# A nanobody against a bacterial acyl carrier protein

The target is a bacterial acyl carrier protein, and the binder is a 118-residue nanobody (VHH).

Target sequence: MKEIILSILLSIRPEAEFKQSVNFLEDGYLDSFDIIILVSELEKEFNILIPGEQVSPENFMNISTIVSLLDSLINK

Starting design: QVKLEESGGGLVQAGGSLRLSCAASGRTFSRLSLGWFRQTPGKERELVAAIRARGDYIHYADSVKGRFTISRDNAKSTVYLQMNSLKPEDTAVYYCAAARSLSLELYWGPGTQVTVSS

Modelled complex:
Amino acid sequence: MKEIILSILLSIRPEAEFKQSVNFLEDGYLDSFDIIILVSELEKEFNILIPGEQVSPENFMNISTIVSLLDSLINK
Amino acid sequence: QVKLEESGGGLVQAGGSLRLSCAASGRTFSRLSLGWFRQTPGKERELVAAIRARGDYIHYADSVKGRFTISRDNAKSTVYLQMNSLKPEDTAVYYCAAARSLSLELYWGPGTQVTVSS
């Protein structure tokens, strides 16, 4: 799962150091347009619907938090 | 908080046109990036078009390039999708989406049905 998420993130921002980042917001790696693309790619890859209230710094700040969110949505 | 409401959906003949509107309420529309998604029953939601907050970059799905045009009117806090040369495979519920970068927020509208008859 982490490798797939990293691949998606790098397809959006090839120059960003997502793997090493603990906070994408503080590191400035994603803008509002990137969030739309990221949600689209995650929904497509994992065949899920991401509720808007689940898109938050708590859930999207790093790869580990994204994994936790996706696990919760897949296993519903 | 941002609330989104789509309008302009309906039934149209193949080859026809529709214009979808998505009105946003809440703060700072000009700082939002906006997108249109669509979903048919039993399938994943598909990004159709997106426009950056500053309006300087637009993305289209390959399936709609040359037929659909996304635009925004910041004075009316509204994003549009002009859909031309409609095909039956464009039949879906169309959802408006809005995102803010500084808080990692995403908002969805309730959706509007577009049905393209042969």

All structures and outcomes here come from computational prediction, and none is measured. Numbering runs sequentially along each chain and follows no antibody scheme. Each round is compared with the reference, the best design up to that point.

The starting design sits on the target helix that begins at Ser32. The binder's Ser33, in CDR1, hydrogen-bonds to target Ser32 and the backbone of Phe33, while CDR2 residues Ala50, Arg52 and Tyr57 surround the Phe33 ring. In CDR3, Leu104 lies against target Leu25, Ile35, Pro57 and Phe60. From the framework, Phe37 and Leu47 cover target Ile36 and Ser40, and Arg45 forms a salt bridge with target Glu43.

## The loops along the Ser32 helix

The predicted outcome of round 1, L34P with S101K, is a large loss of binding. In the reference, the binder's Leu34 (CDR1) grazes target Ile36, and its Ser101 (CDR3) rests on target Asp31 and Ser32. The variant has no reliable placement. Proline may distort the strand beside the binder's Ser33, or lysine may be too long for its site.

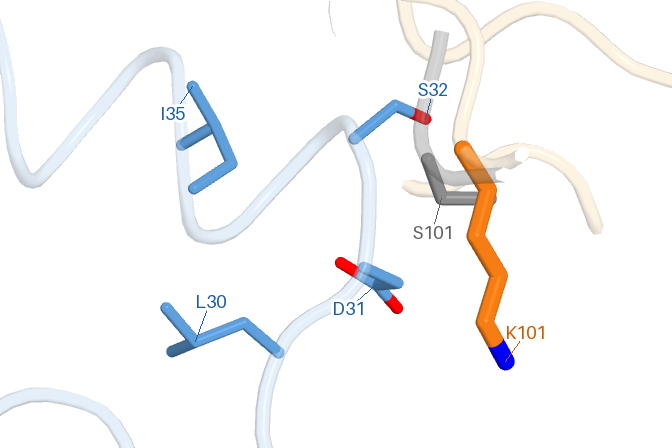
S101K near target Asp31 and Ser32, with the old side chain gray, the new one orange and target residues blue. These views use one predicted model apiece and draw its polar contacts as dashes; some don't hold up in repeat predictions, and the text doesn't count them.

In round 2, H59T with L104Y appears in the model to compromise binding severely. The binder's His59 (CDR2) had covered target Ile37, and Leu104 had occupied the hydrophobic patch around target Ile35. No dependable pose emerges. Tyrosine may be too bulky and polar for that patch, though the shorter threonine could also be responsible.

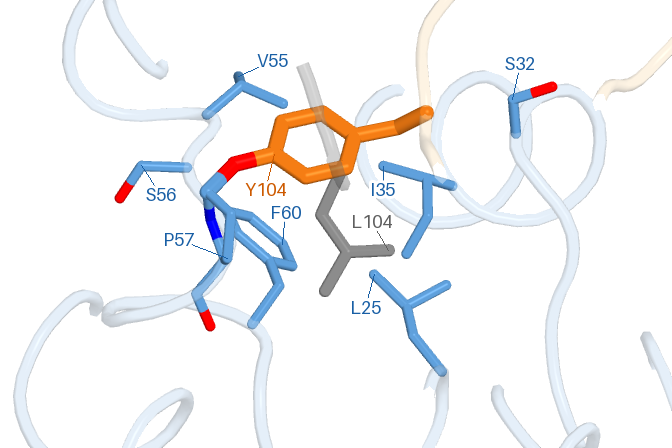
L104Y among target Leu25, Ile35, Pro57 and Phe60.

Round 3, I51L with Y57N in CDR2, likely disfavors complex formation, according to the prediction. Binder position 51 loses its faint touch on target Phe33. Asn57 gives up the tyrosine's packing on that ring and only brushes target Ile12. Less cover for Phe33 is a plausible cause.

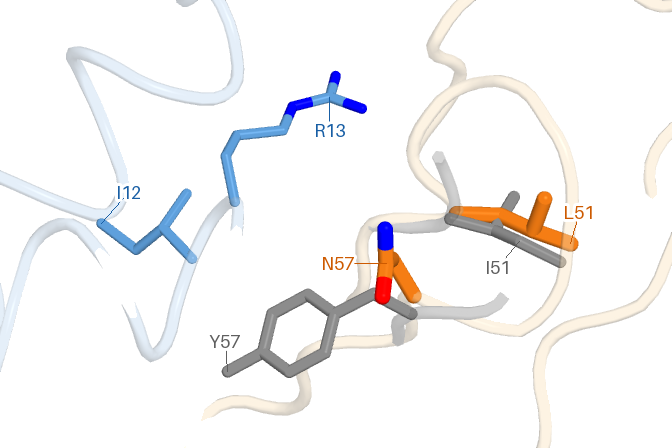
Y57N and I51L near target Ile12 and Arg13, with the old binder superposed on the new pose.

Round 4 sets A99L with S101D, both in CDR3, against the reference, and the predicted advantage goes to the reference. Leu99 keeps alanine's contacts with target Ser32, Ile35 and Ile36, reaches Val55 and adds a backbone hydrogen bond to Ser32. Asp101 also hydrogen-bonds to target Ser32. These gains may be outweighed by crowding, or by placing an acid near target Asp31.

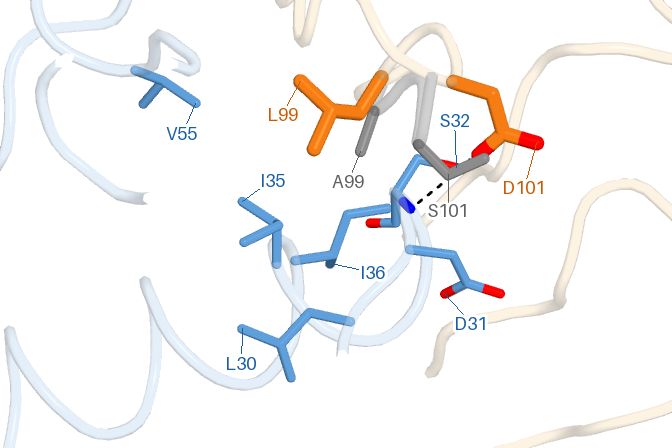
A99L and S101D near target Asp31, Ser32, Ile35 and Val55.

For round 5, S33V with S101K, the computed binding verdict is strongly unfavorable. Valine lacks the hydroxyl that suits the binder's Ser33 to hydrogen bonding at the start of the target helix, and the model cannot place the variant with confidence. Lys101 also featured in round 1, so valine cannot be singled out.

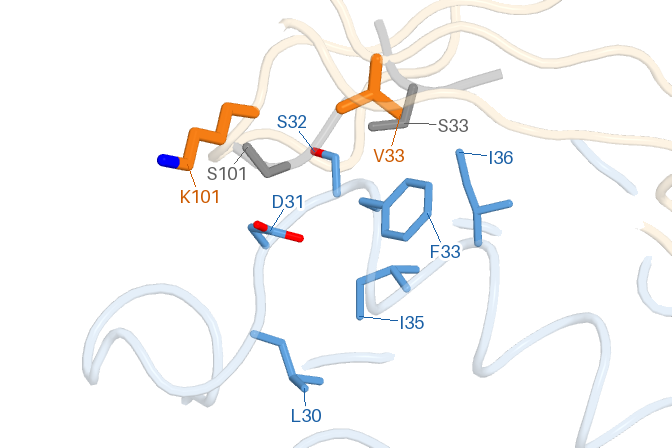
S33V and S101K around target Asp31, Ser32 and Phe33.

## The Phe33 ring and the Val55 segment

The modelled outcome of round 6, Y57W with L106V, is a steep drop in binding. The binder's Tyr57 had lain on target Phe33, and its Leu106 (CDR3) on target Val39 and Val55. The variant's position is uncertain. Tryptophan may be too broad, or valine too short.

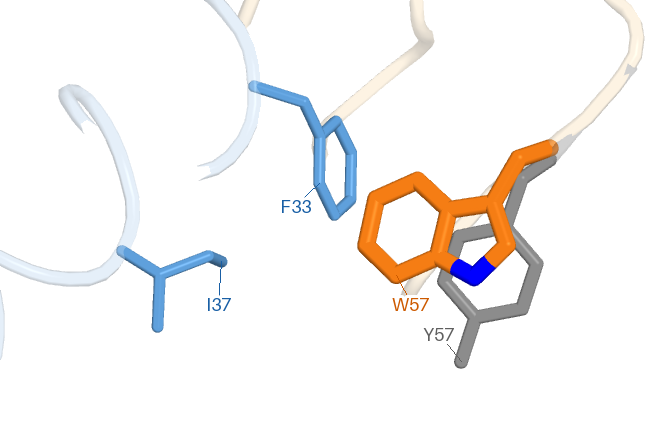
Y57W near target Phe33 and Ile37, superposed on the reference pose.

Round 7, A99L with E105R in CDR3, appears to weaken predicted binding greatly. Leu99 touches the same target residues as alanine did. Glu105 had skimmed target Ile35 and Val55, and Arg105 merely skims Gly52, Glu53 and Val55. The binder's Leu106 also loses target Val39. Both Leu99 variants fare worse, which hints that bulk there displaces CDR3, though neither isolates it.

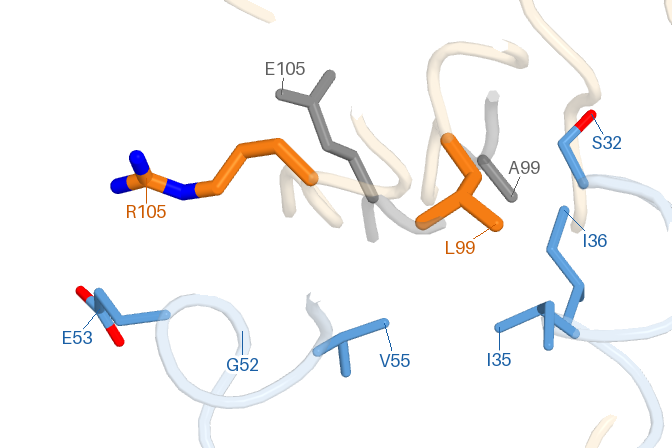
A99L and E105R near target Ser32, Ile36, Glu53 and Val55.

In round 8, S33T with E105L is predicted to disfavor complex formation heavily, and no credible pose remains. Threonine keeps a hydroxyl, but its extra methyl may not fit against target Ser32 and Phe33. Leucine replaces a glutamate that had little target contact, and its share is unknown.

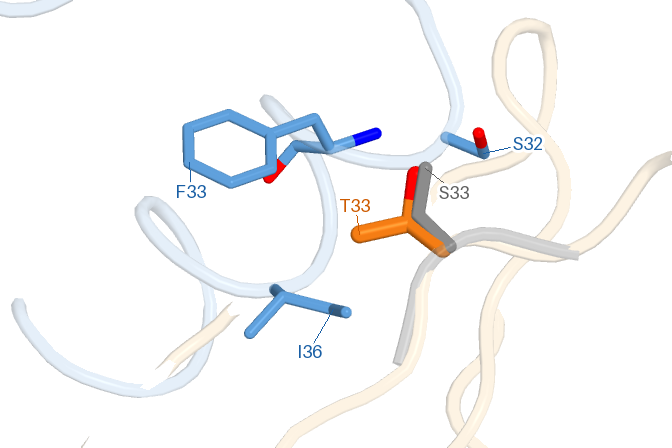
S33T beside target Ser32, Phe33 and Ile36, superposed on the reference pose.

Round 9 compares T28G and Y57R with the reference, and the predicted advantage goes to the variant. Binder position 28, in CDR1, has no lasting target contact before or after. Arg57 still lies on target Phe33 and adds a salt bridge to Asp34, although it comes close to the like-charged Arg13. Arginine's long chain and charged tip plausibly suit a ring with an acid beside it, but Gly28 may contribute too.

The binder's Leu104 loses target Phe60 and its backbone bond to Ser56, just as in rounds 3, 4 and 7, so those losses alone do not explain the earlier setbacks. Both substitutions are carried forward.

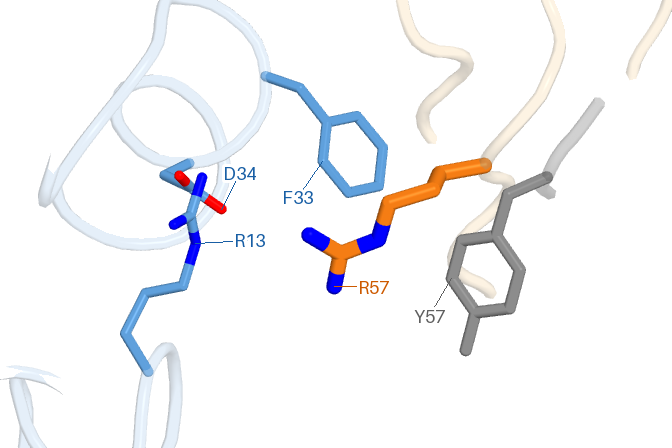
Y57R with target Arg13, Phe33 and Asp34.

Looking at round 10, I58T with A99S, the modelled binding verdict is favorable. Thr58 (CDR2) grazes target Phe33 as isoleucine did, and Ser99 keeps alanine's contacts with target Ser32 and Ile36. The clearest gain is indirect: the binder's Glu105 now rests on target Glu53 and makes a backbone hydrogen bond with Val55. A slightly reseated CDR3 may explain the result, even though Arg57's salt bridge is absent from this model. Both substitutions join the reference.

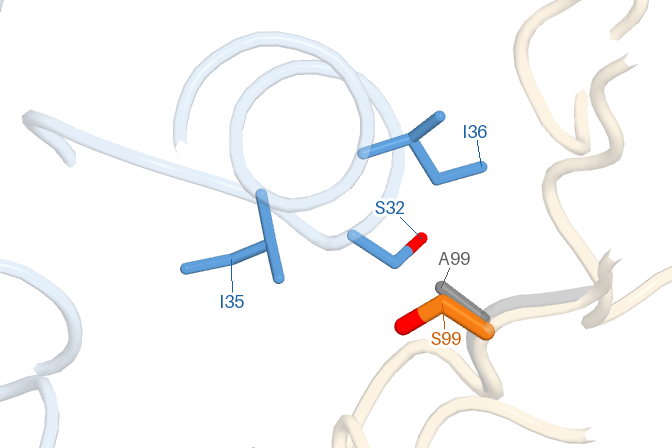
A99S near target Ser32, Ile35 and Ile36.

## The CDR2 face and the CDR3 backbone

The computed outcome of round 11, A50F with S103P, is a large loss of binding. Phe50 keeps target Phe33 and adds Ile37, but the binder's Leu47 comes off target Ile36. Pro103 (CDR3) loses serine's light contact with target Val55, Ser56 and Pro57, and the binder's backbone bond to Val55 disappears. The new ring may wedge the surfaces apart, or proline may bend CDR3 away.

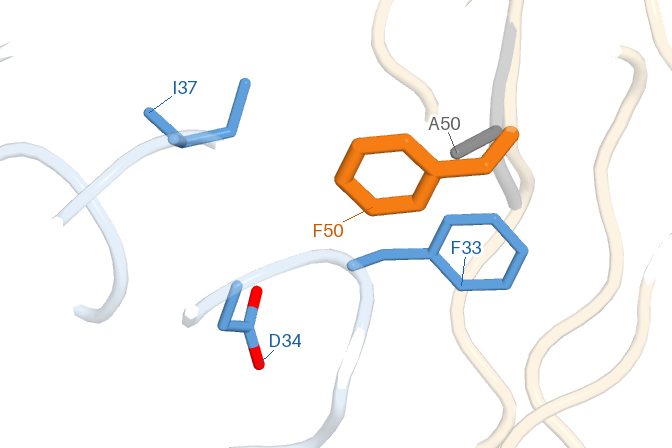
A50F near target Phe33, Asp34 and Ile37, with the old binder superposed on the new pose.

Round 12, R52Y with S103P, appears in the model to undermine binding badly, leaving no trustworthy pose. In the reference, the binder's Arg52 lies on target Phe33 and forms a salt bridge with Asp31, despite the nearby Arg13. Tyrosine cannot supply that charge, but Pro103 is again a possible cause.

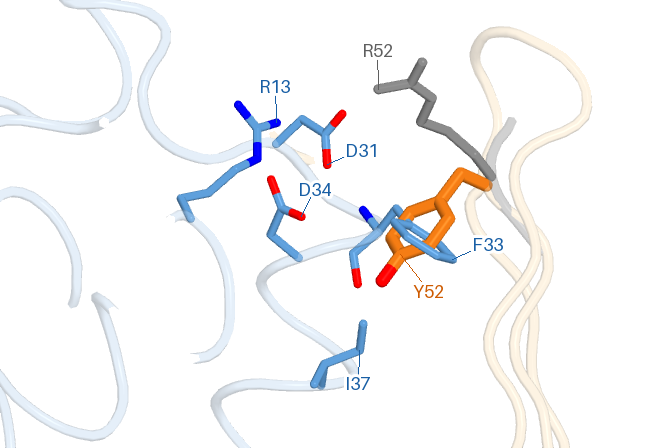
R52Y near target Arg13, Asp31 and Phe33, superposed on the reference pose.

In round 13, L34W with E105M is expected to disfavor complex formation. Trp34 only grazes target Ile36, as leucine did, and Met105 keeps both the packing on target Glu53 and the backbone bond to Val55. Apart from the binder's Ser99 slipping off target Ser32, the contacts offer little explanation.

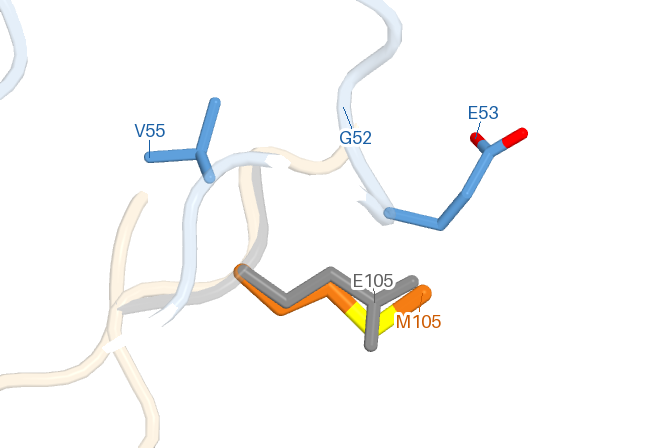
E105M beside target Gly52, Glu53 and Val55.

Round 14 puts A50V with R52Y against the reference, which holds a wide predicted advantage. The variant finds no convincing placement. Both positions had touched target Phe33, where valine adds bulk, and tyrosine again removes the charge that paired with target Asp31. Either could be responsible.

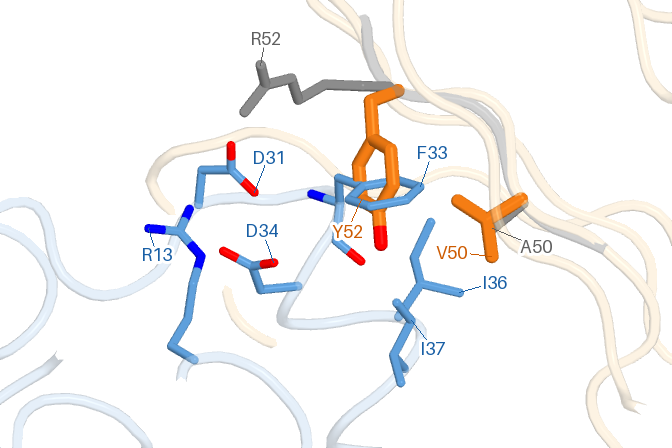
R52Y and A50V around target Asp31, Phe33 and Ile37, superposed on the reference pose.

For round 15, L102G with E105G in CDR3, the predicted binding verdict is favorable. Gly102 stays in faint contact with target Pro57. Gly105 gives up the packing on target Glu53 but keeps the backbone bond to Val55, which needs no side chain. Removing an acid from beside Glu53 may relieve repulsion, although the Met105 variant also did so without an overall gain, and glycine's flexibility may help the loop settle. Both substitutions are carried forward.

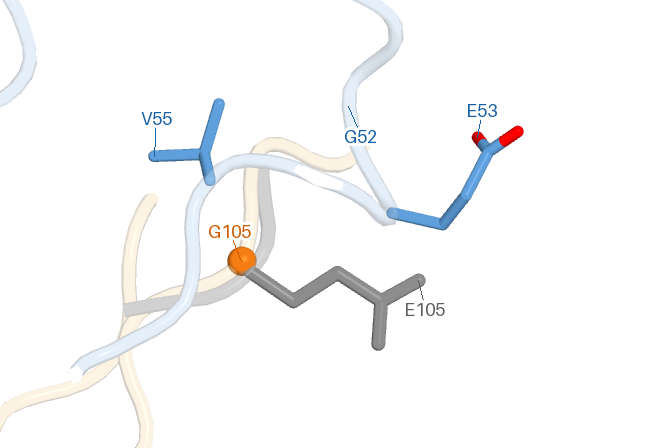
E105G beside target Gly52, Glu53 and Val55.

The predicted outcome of round 16, R52K with S103G, is a sharp fall in binding. Lys52 retains the salt bridge to target Asp31 and the contact with Phe33. Gly103 loses a light touch on target Val55, and the binder's Leu104 trades target Ser32 for Ser56. Such small changes do not account for the drop. Arginine's flat head may matter, or another glycine may leave CDR3 too loose.

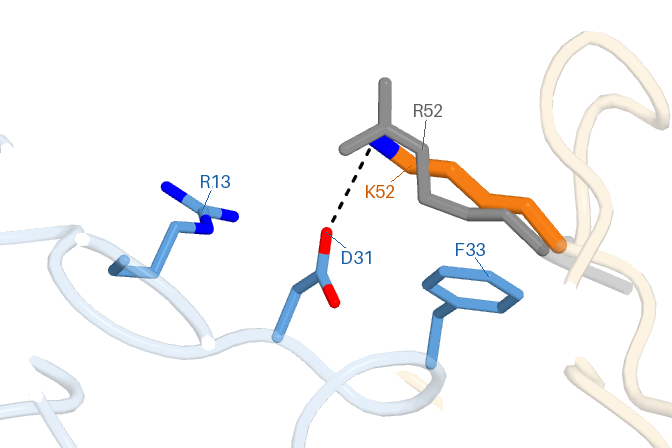
R52K with target Arg13, Asp31 and Phe33.

Round 17, S33W with R57Q, appears to damage modelled binding severely and yields no reliable pose. Tryptophan is probably too large for the serine's place against target Ser32 and Phe33. Glutamine cannot form the salt bridge to target Asp34, which Arg57 makes again in this reference.

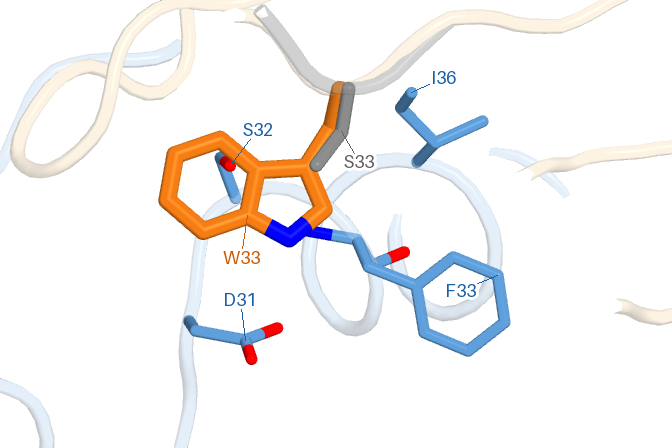
S33W near target Asp31, Ser32 and Phe33, superposed on the reference pose.

## The complex as a whole

The best design is the round 15 variant, which carries T28G, Y57R, I58T, A99S, L102G and E105G. It is predicted to bind far better than the start, with a confidently modelled interface.

Final design: QVKLEESGGGLVQAGGSLRLSCAASGRGFSRLSLGWFRQTPGKERELVAAIRARGDRTHYADSVKGRFTISRDNAKSTVYLQMNSLKPEDTAVYYCAASRSGSLGLYWGPGTQVTVSS

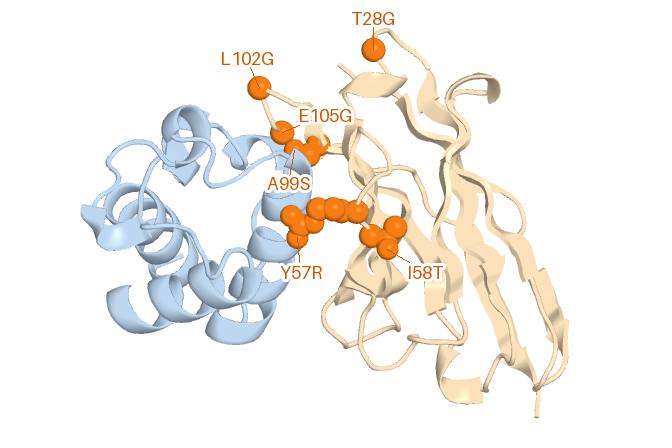
The final complex, with the target pale blue, the binder pale orange and side chains that differ from the start as orange spheres.

## What the target wants

Substitutions came in pairs, so preferences at single positions are inferences. Around target Ser32 and Phe33, the predictions favor small binder side chains: a hydrogen-bonding serine at 33, alanine at 50 and serine at 99. They favor arginines at 52 and 57, which cover Phe33 while reaching target Asp31 and Asp34.

In CDR3, the favored design keeps Leu104 on target Leu25, Ile35 and Pro57, with Gly105 and Leu106 making backbone bonds to target Val55 and Gly52. It also retains Phe37, Leu47 and His59 over the target's Ile36, Ile37 and Ser40 surface, and Arg45 against target Glu43, although the framework positions were never varied.

The predictions argue against added bulk at binder positions 33, 50 and 99, and against replacing Arg52, Ser101 or Ser103. Extra contacts alone do not ensure a predicted gain: the improvements come with smaller CDR3 side chains and a well-placed charge in CDR2.